Mutating a nanobody against a pentatricopeptide repeat protein

The target is a pentatricopeptide repeat-containing protein from Liliopsida, possibly just one domain of it: MGRRWVAVGLVGEGRRVWEGMGRRGVKKGVEHYTCMVDLLGRRGHVEEAEALIVEGMVMEEGVEPDEAMWAALLGACRVHGRVDVAERVAQRIYG

The starting nanobody, numbered sequentially along its chain, is: QVQLVESGGGLVQPGRSLRLSCAASGYTRPFYYMAWYRQAPGKQRELVASIIRDGSTNYADSVKGRFTISRDNGKNTVYLQMNSLKPEDTAVYYCNVQVFGYWGQGTQVTVSS

All structures and outcomes below are computational predictions about the interface, and none has been measured.

Trial 1. Q98G and F100L, both in CDR3, give much weaker predicted binding than the template, meaning the best design so far (here, the starting nanobody). Gln98 lies against the target's Glu55 and hydrogen-bonds to Glu60, while Phe100 fills a largely hydrophobic patch formed by the target's Arg15, Trp18, Met36, Leu40 and Leu52. Neither replacement keeps a steady contact, and the binder's Tyr33 loses its backbone hydrogen bond to the target's Glu55. Shrinking both side chains probably leaves the loop with too little grip.

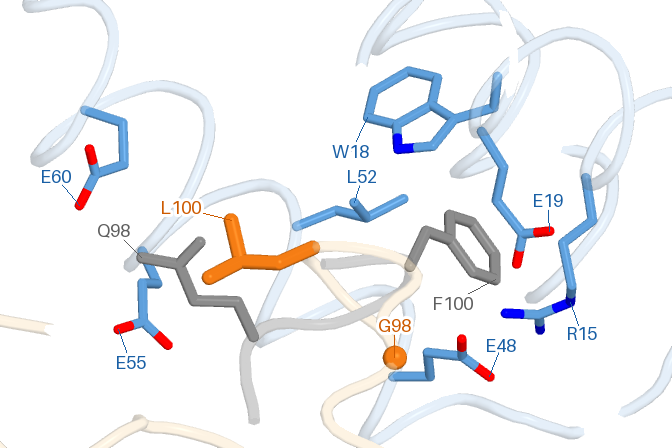
F100L and Q98G, with old side chains in gray, new ones in orange and target residues, including Trp18, Leu52 and Glu60, in blue. Only one of the repeated predictions is pictured each time, with dashes for its possible hydrogen bonds; the text counts only contacts that most of the models share.

Trial 2. I52Y, Q98W and F100I are strongly disfavored by the calculation. In the template, Ile52 of CDR2 rests against the target's Arg88. The variant has no reliable pose, so there are no new contacts to read. Crowding by the two new aromatic rings is plausible, as is a poor fit of branched isoleucine in place of the flat Phe100.

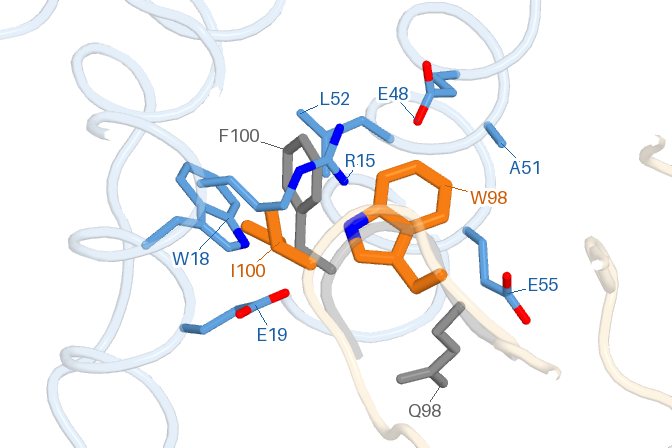
F100I and Q98W overlaid on the template's pose, near the target's Trp18, Leu52 and Glu55.

Trial 3. With R29F and Y32K in CDR1, predicted binding is much weaker. Arg29 has no steady partner in this template, but Tyr32 hydrogen-bonds to the target's Glu50, covers Ala51 and Val54, and holds Glu55 through both packing and a backbone hydrogen bond. The variant cannot be placed with confidence. Lysine might seem to suit those glutamates, but it lacks the ring's broad packing face, which makes Y32K the likelier cause.

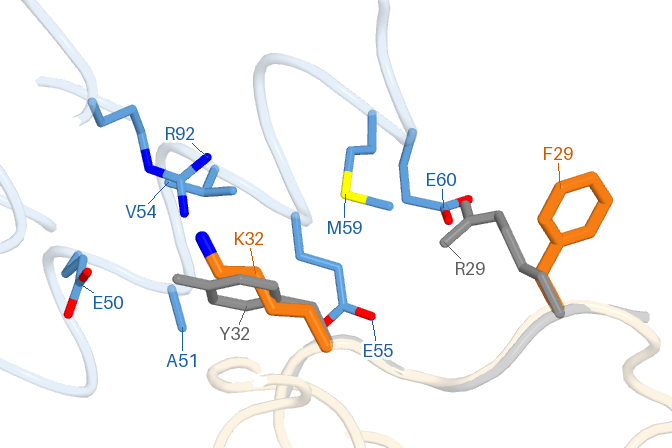
Y32K and R29F overlaid on the template's pose, with the target's Glu50, Val54 and Glu55.

Trial 4. The calculation strongly disfavors F31H, D54N and F100Y. Phe31 in CDR1 only grazes the target's Glu55, and Asp54 in CDR2 only grazes Arg88, so Phe100 has the most to lose. A hydroxyl at its tip could be costly to bury among hydrophobic side chains, although without a dependable pose that remains a guess.

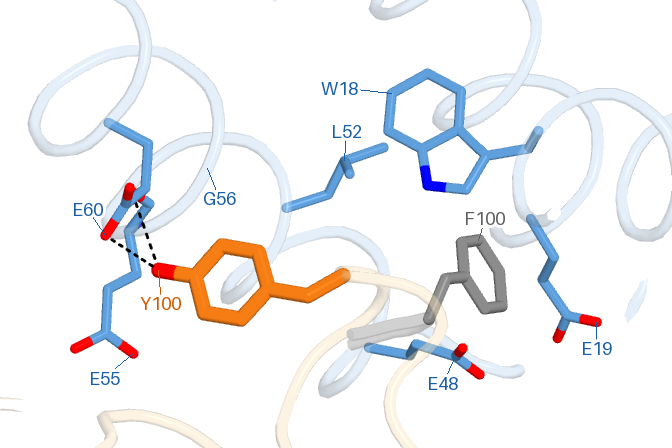
F100Y, shown with the target's Trp18, Glu19, Glu48 and Leu52.

Trial 5. R29A, S56G and F100N make predicted binding much weaker, and no convincing complex emerges. Arg29 and the CDR2 residue Ser56 contribute little direct contact in the template. Asparagine at 100 offers a small polar amide to the target's Trp18, Met36 and Leu52, which is the most obvious mismatch of the three.

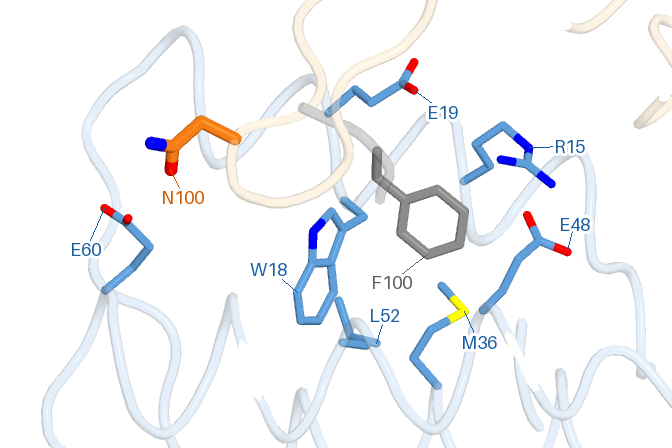
F100N overlaid on the template's pose, beside the target's Trp18, Met36 and Leu52.

Trial 6. Combining Y33L in CDR1 with S50E and I52K in CDR2 is strongly disfavored by the calculation. Tyr33 packs against the target's Ala51, Ser50 brushes Glu47, and Ile52 meets Arg88. The variant's placement is uncertain, but on the template's geometry both new charges would face their own kind: glutamate near the target's Glu47 and lysine near its Arg88.

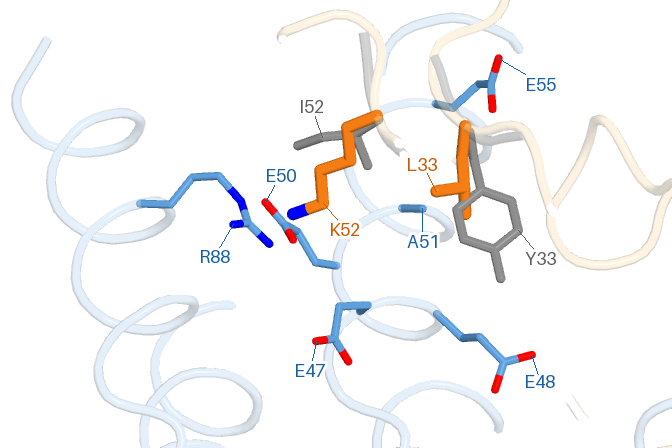
Y33L and I52K overlaid on the template's pose, with the target's Glu47, Ala51 and Arg88.

Trial 7. Predicted binding is much weaker with Y33D and N58D. The template has Tyr33 on the target's Ala51 and Asn58 of CDR2 against Glu47, and the variant finds no trustworthy pose. Both mutations bring negative charge toward a helix that carries the target's Glu47, Glu48, Glu50 and Glu55, so repulsion is a reasonable inference.

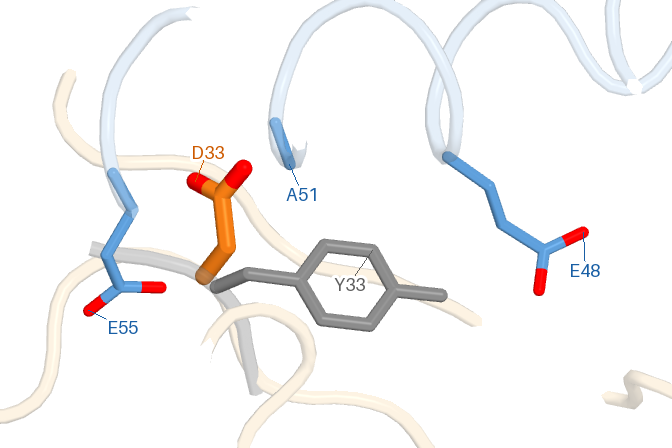
Y33D overlaid on the template's pose, near the target's Glu48, Ala51 and Glu55.

Trial 8. F31M, Y32K and D54G also give much weaker predicted binding, with no well-defined complex. Binder positions 31 and 54 sit at the fringe of the interface, whereas Tyr32 spans the target's helix from Glu50 to Glu55. Y32K has now fared badly with two different sets of companions, which strengthens the suspicion from trial 3 without isolating it.

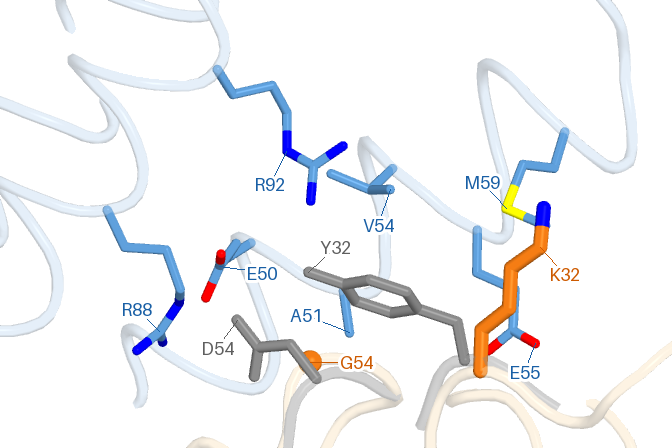
Y32K and D54G overlaid on the template's pose, with the target's Glu50, Glu55 and Arg88.

Trial 9. Q98H together with F100E is heavily disfavored by the calculation. The pair replaces the glutamine that bonds to the target's Glu60 and the ring that covers its hydrophobic patch, and the resulting pose is unreliable. A carboxylate at 100 would probably pay dearly for shedding its water there, even with the target's Arg15 close by.

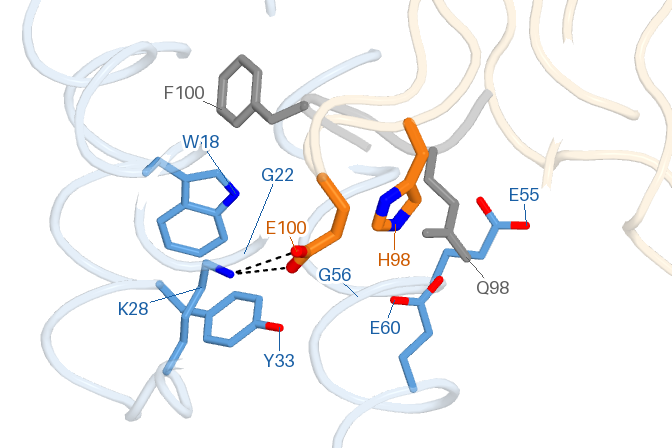
F100E and Q98H, shown with the target's Trp18, Lys28, Glu55 and Glu60.

Trial 10. Y27R in CDR1 and I52Q give weaker predicted binding. Arg27 trades the tyrosine's hydrogen bond to the target's Glu60 for salt bridges with Glu55 and Glu60, and Gln52 leaves Arg88 to bond with Glu50. Meanwhile the binder's Tyr32 loses its own bond to Glu50, and Gln98 loses its bond to Glu60. The new residues seem to compete for partners that were already engaged.

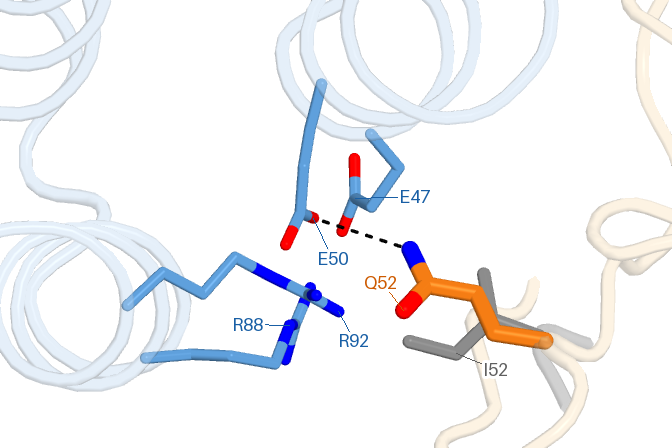
I52Q among the target's Glu47, Glu50, Arg88 and Arg92.

Trial 11. R29K, I52V and S56G leave predicted binding essentially unchanged, so the template stays. Val52 still rests on the target's Arg88, Gly56 remains marginal, and Lys29 just reaches Met59 and Glu60. The binder's Asn58 gains a hydrogen bond to the target's Arg82 and Tyr32 adds packing on Glu50, while the binder's Arg53 comes close to the like-charged Arg92. These small shifts may simply cancel.

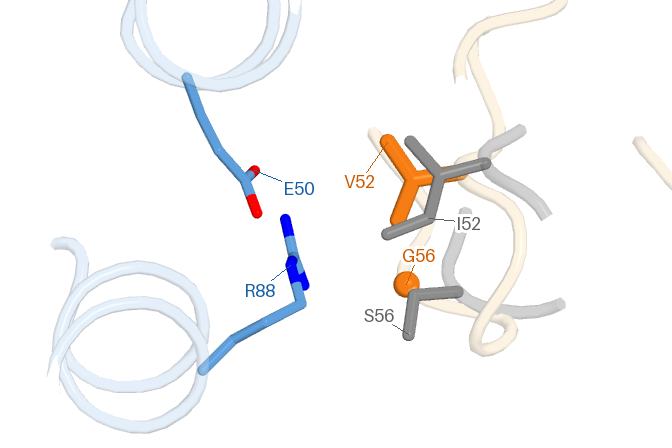
I52V and S56G, with the target's Glu50 and Arg88.

Trial 12. For I52T and F100L, predicted binding is much weaker. Threonine matches the shape of the valine just tolerated at 52, but it is polar and makes no lasting contact with the target's Arg88. Leu100 keeps the target's Trp18, Met36 and Leu52 but gives up Arg15 and Leu40. Packing thins at two separate sites, and either or both could be responsible.

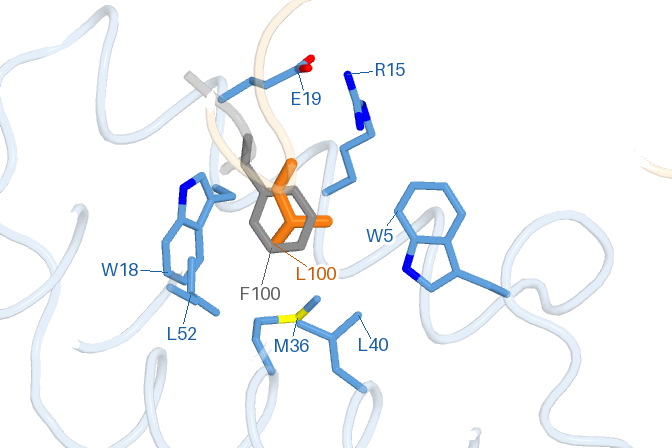
F100L beside the target's Arg15, Trp18, Met36, Leu40 and Leu52.

Trial 13. Q98G, V99A and G101K, all in CDR3, give stronger predicted binding and become the new template. Gly98 gives up the glutamine's hydrogen bond, and Ala99 keeps the target's Ala51 and Leu52 while releasing Glu48. Where Gly101 had no steady contact, Lys101 lies along the target's Glu60 and forms salt bridges with it and Glu61. CDR1 gains packing on the target's Glu55, Met59 and Glu60, though Tyr32 slips off Ala51 and Phe100 off Arg15. Lysine plausibly takes over the job of Gln98, which could explain why Q98G is acceptable here, unlike in trial 1.

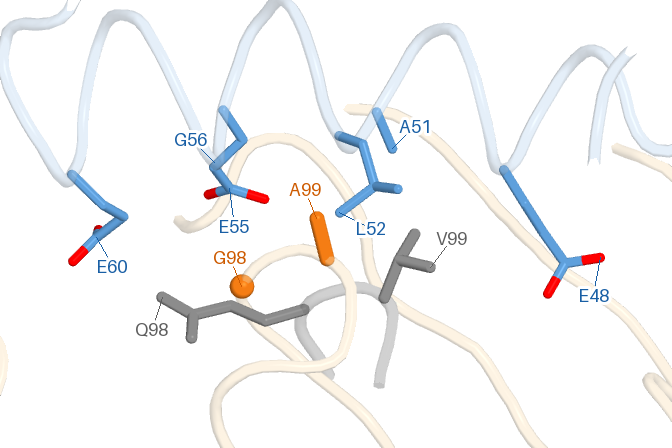
V99A and Q98G, with the target's Ala51, Leu52, Glu55 and Glu60.

Trial 14. The CDR2 mutations S50Y, I52L and S56L are strongly disfavored by the calculation. The two serines only skim the target's Glu47 and Arg88, and Ile52 packs against Arg88. No credible pose remains after the changes. The light contacts may not mean there is spare room, so the added bulk could be holding this loop off the target.

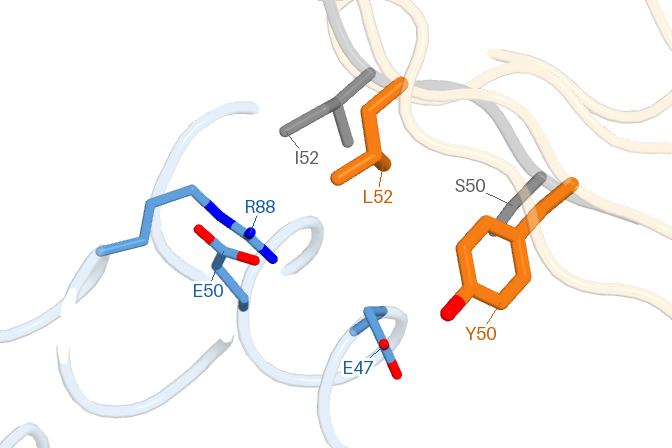
I52L and S50Y near the target's Glu47, Glu50 and Arg88.

Trial 15. With Y27L, R53S and F100L, predicted binding is stronger, and all three carry forward. Leu27 loses the tyrosine's hold on the target's Glu60, and Ser53 loses the arginine's slight touch on Met59. Leu100 keeps the target's Trp18 and Leu52 and reaches Arg15, but gives up Met36, Leu40 and Glu48. Elsewhere, the binder's Tyr32 regains Ala51, framework Tyr37 meets Arg15, and the Ala99 backbone bonds to Glu55. The mutated residues' own contacts do not explain the gain, which may come from a better overall seating. Given trials 1 and 12, leucine at 100 appears to depend on its context.

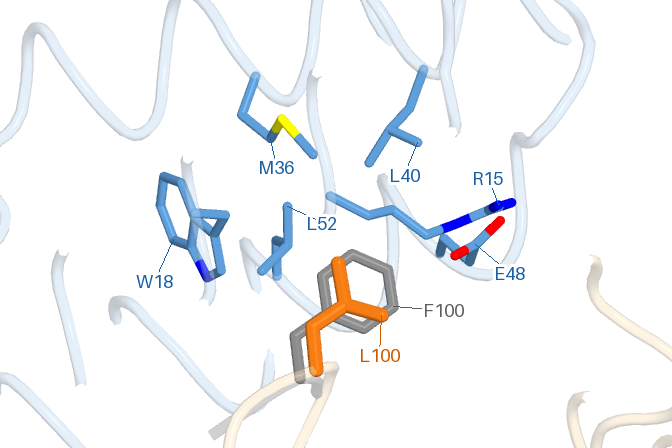
F100L with the target's Arg15, Trp18, Glu48 and Leu52.

Trial 16. F31V and L100W are favored by the calculation, and the pair joins the template. Val31 retains only a faint touch on the target's Glu55. Trp100 keeps the leucine's partners, extends over the target's Met36, Leu40 and Glu48, and hydrogen-bonds to Glu48. Framework Trp103 gains packing on the target's Arg15 and a hydrogen bond to Glu19, while Ala99 swaps its backbone bond to Glu55 for packing. The indole is the likelier source of the gain, since it both covers the patch and offers an NH at its acidic rim.

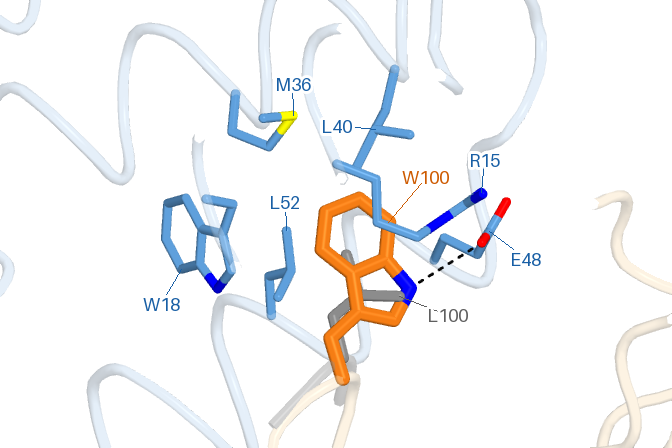
L100W surrounded by the target's Arg15, Trp18, Met36, Leu40, Glu48 and Leu52.

Trial 17. R29E, P30L and A99Q make predicted binding much weaker. In the current template, Arg29 forms salt bridges with the target's Glu55 and Glu60 and lies against Met59. Glu29 loses all of this, while position 30 stays peripheral. Gln99 adds hydrogen bonds to the target's Glu55 and the Glu48 backbone, but neighboring Trp100 loses its packing on Glu48 and Leu52. Both the charge reversal and crowding by the longer glutamine probably contribute.

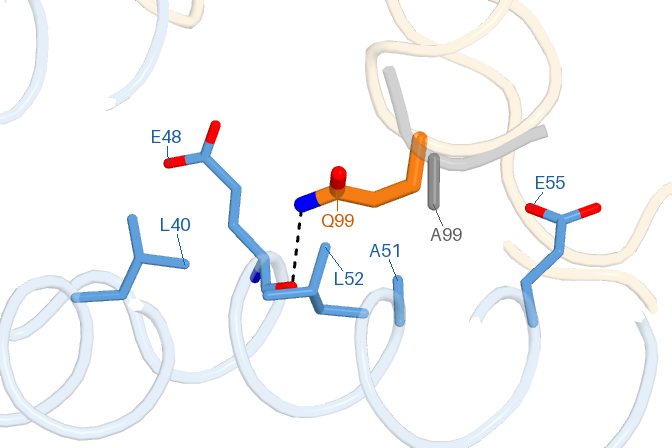
A99Q with the target's Glu48, Ala51, Leu52 and Glu55.

Trial 18. The calculation strongly disfavors R29S, Y33L and G98S. Leu33 preserves the tyrosine's packing on the target's Ala51 and its backbone bond to Glu55, and Ser98 adds a hydrogen bond to Glu55. Ser29, however, loses the arginine's contacts, while the binder's Tyr32 comes off Met59 and Trp100 stops packing against Glu48. The missing salt bridges are the clearest suspect, and they echo trial 17.

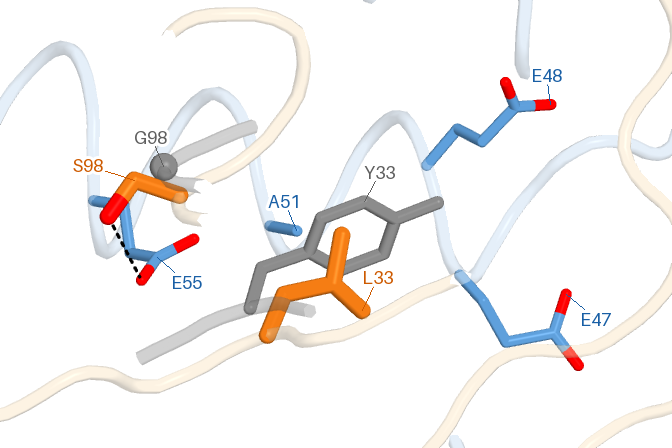
Y33L and G98S near the target's Glu47, Ala51 and Glu55.

Trial 19. Y32P and G98L give much weaker predicted binding. Proline has neither an aromatic ring nor a backbone NH, and of the tyrosine's wide footprint it keeps only packing on the target's Glu55. Leu98 gains contact with the target's Glu55 and Glu60, including a backbone bond to Glu55, but the binder's Arg29 loses its salt bridge there and Ala99 its packing. Losing Tyr32 probably outweighs whatever the leucine adds.

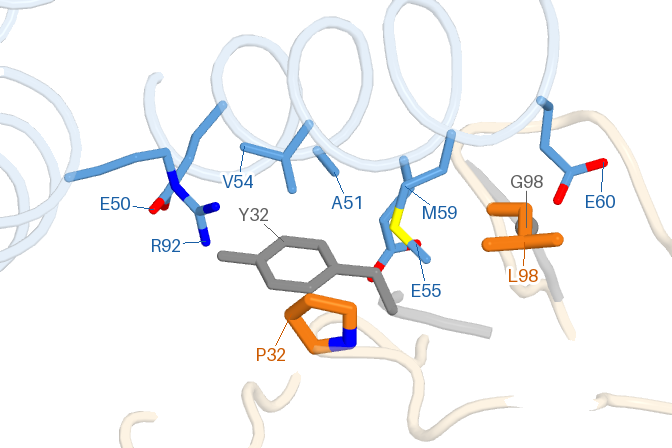
Y32P and G98L, with the target's Glu50, Val54, Glu55 and Glu60.

The best design overall is the template from trial 16, which differs from the start by Y27L, F31V, R53S, Q98G, V99A, F100W and G101K. Its interface is modelled with confidence, and its predicted binding is much stronger than the starting nanobody's: QVQLVESGGGLVQPGRSLRLSCAASGLTRPVYYMAWYRQAPGKQRELVASIISDGSTNYADSVKGRFTISRDNGKNTVYLQMNSLKPEDTAVYYCNVGAWKYWGQGTQVTVSS

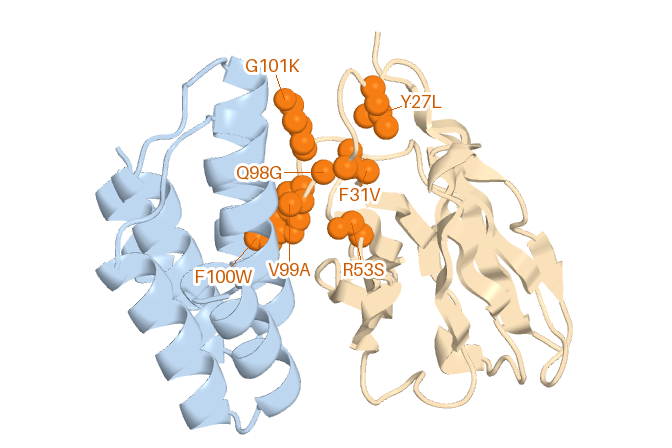
The whole final complex, with the target in pale blue, the binder in pale orange and the side chains that differ from the start as orange spheres.

The predictions favor a binder that covers this target's hydrophobic patch and complements the glutamates around it. Every trial changes several residues, so preferences at single positions are inferences. Binder position 100 appears best served by tryptophan, which spans the target's Trp18, Met36, Leu40 and Leu52 and bonds to Glu48. Phenylalanine also fits, and leucine does in one context. Beside it, the favored loop has small residues, Gly98 and Ala99, followed by Lys101 reaching the target's Glu60.

In CDR1, the calculation favors Tyr32 along the target's helix from Glu50 to Glu55, Tyr33 on Ala51 and, in the later templates, Arg29 facing Glu55 and Glu60. CDR2 seems to need a compact hydrophobic residue at 52, isoleucine or valine, against the target's Arg88, with neutral Asn58 beside Glu47. The framework contributes too: Tyr37 and Leu47 meet the target's Glu48, the Arg45 backbone bonds to Arg15, and Trp103 bonds to Glu19.

The disfavored designs suggest avoiding acidic residues opposite the target's glutamates, small polar or charged side chains at 100, loss of the ring at 32, and extra bulk in CDR2 or at 98 and 99. New hydrogen bonds and salt bridges do not appear to help predicted binding when they displace contacts the binder already has.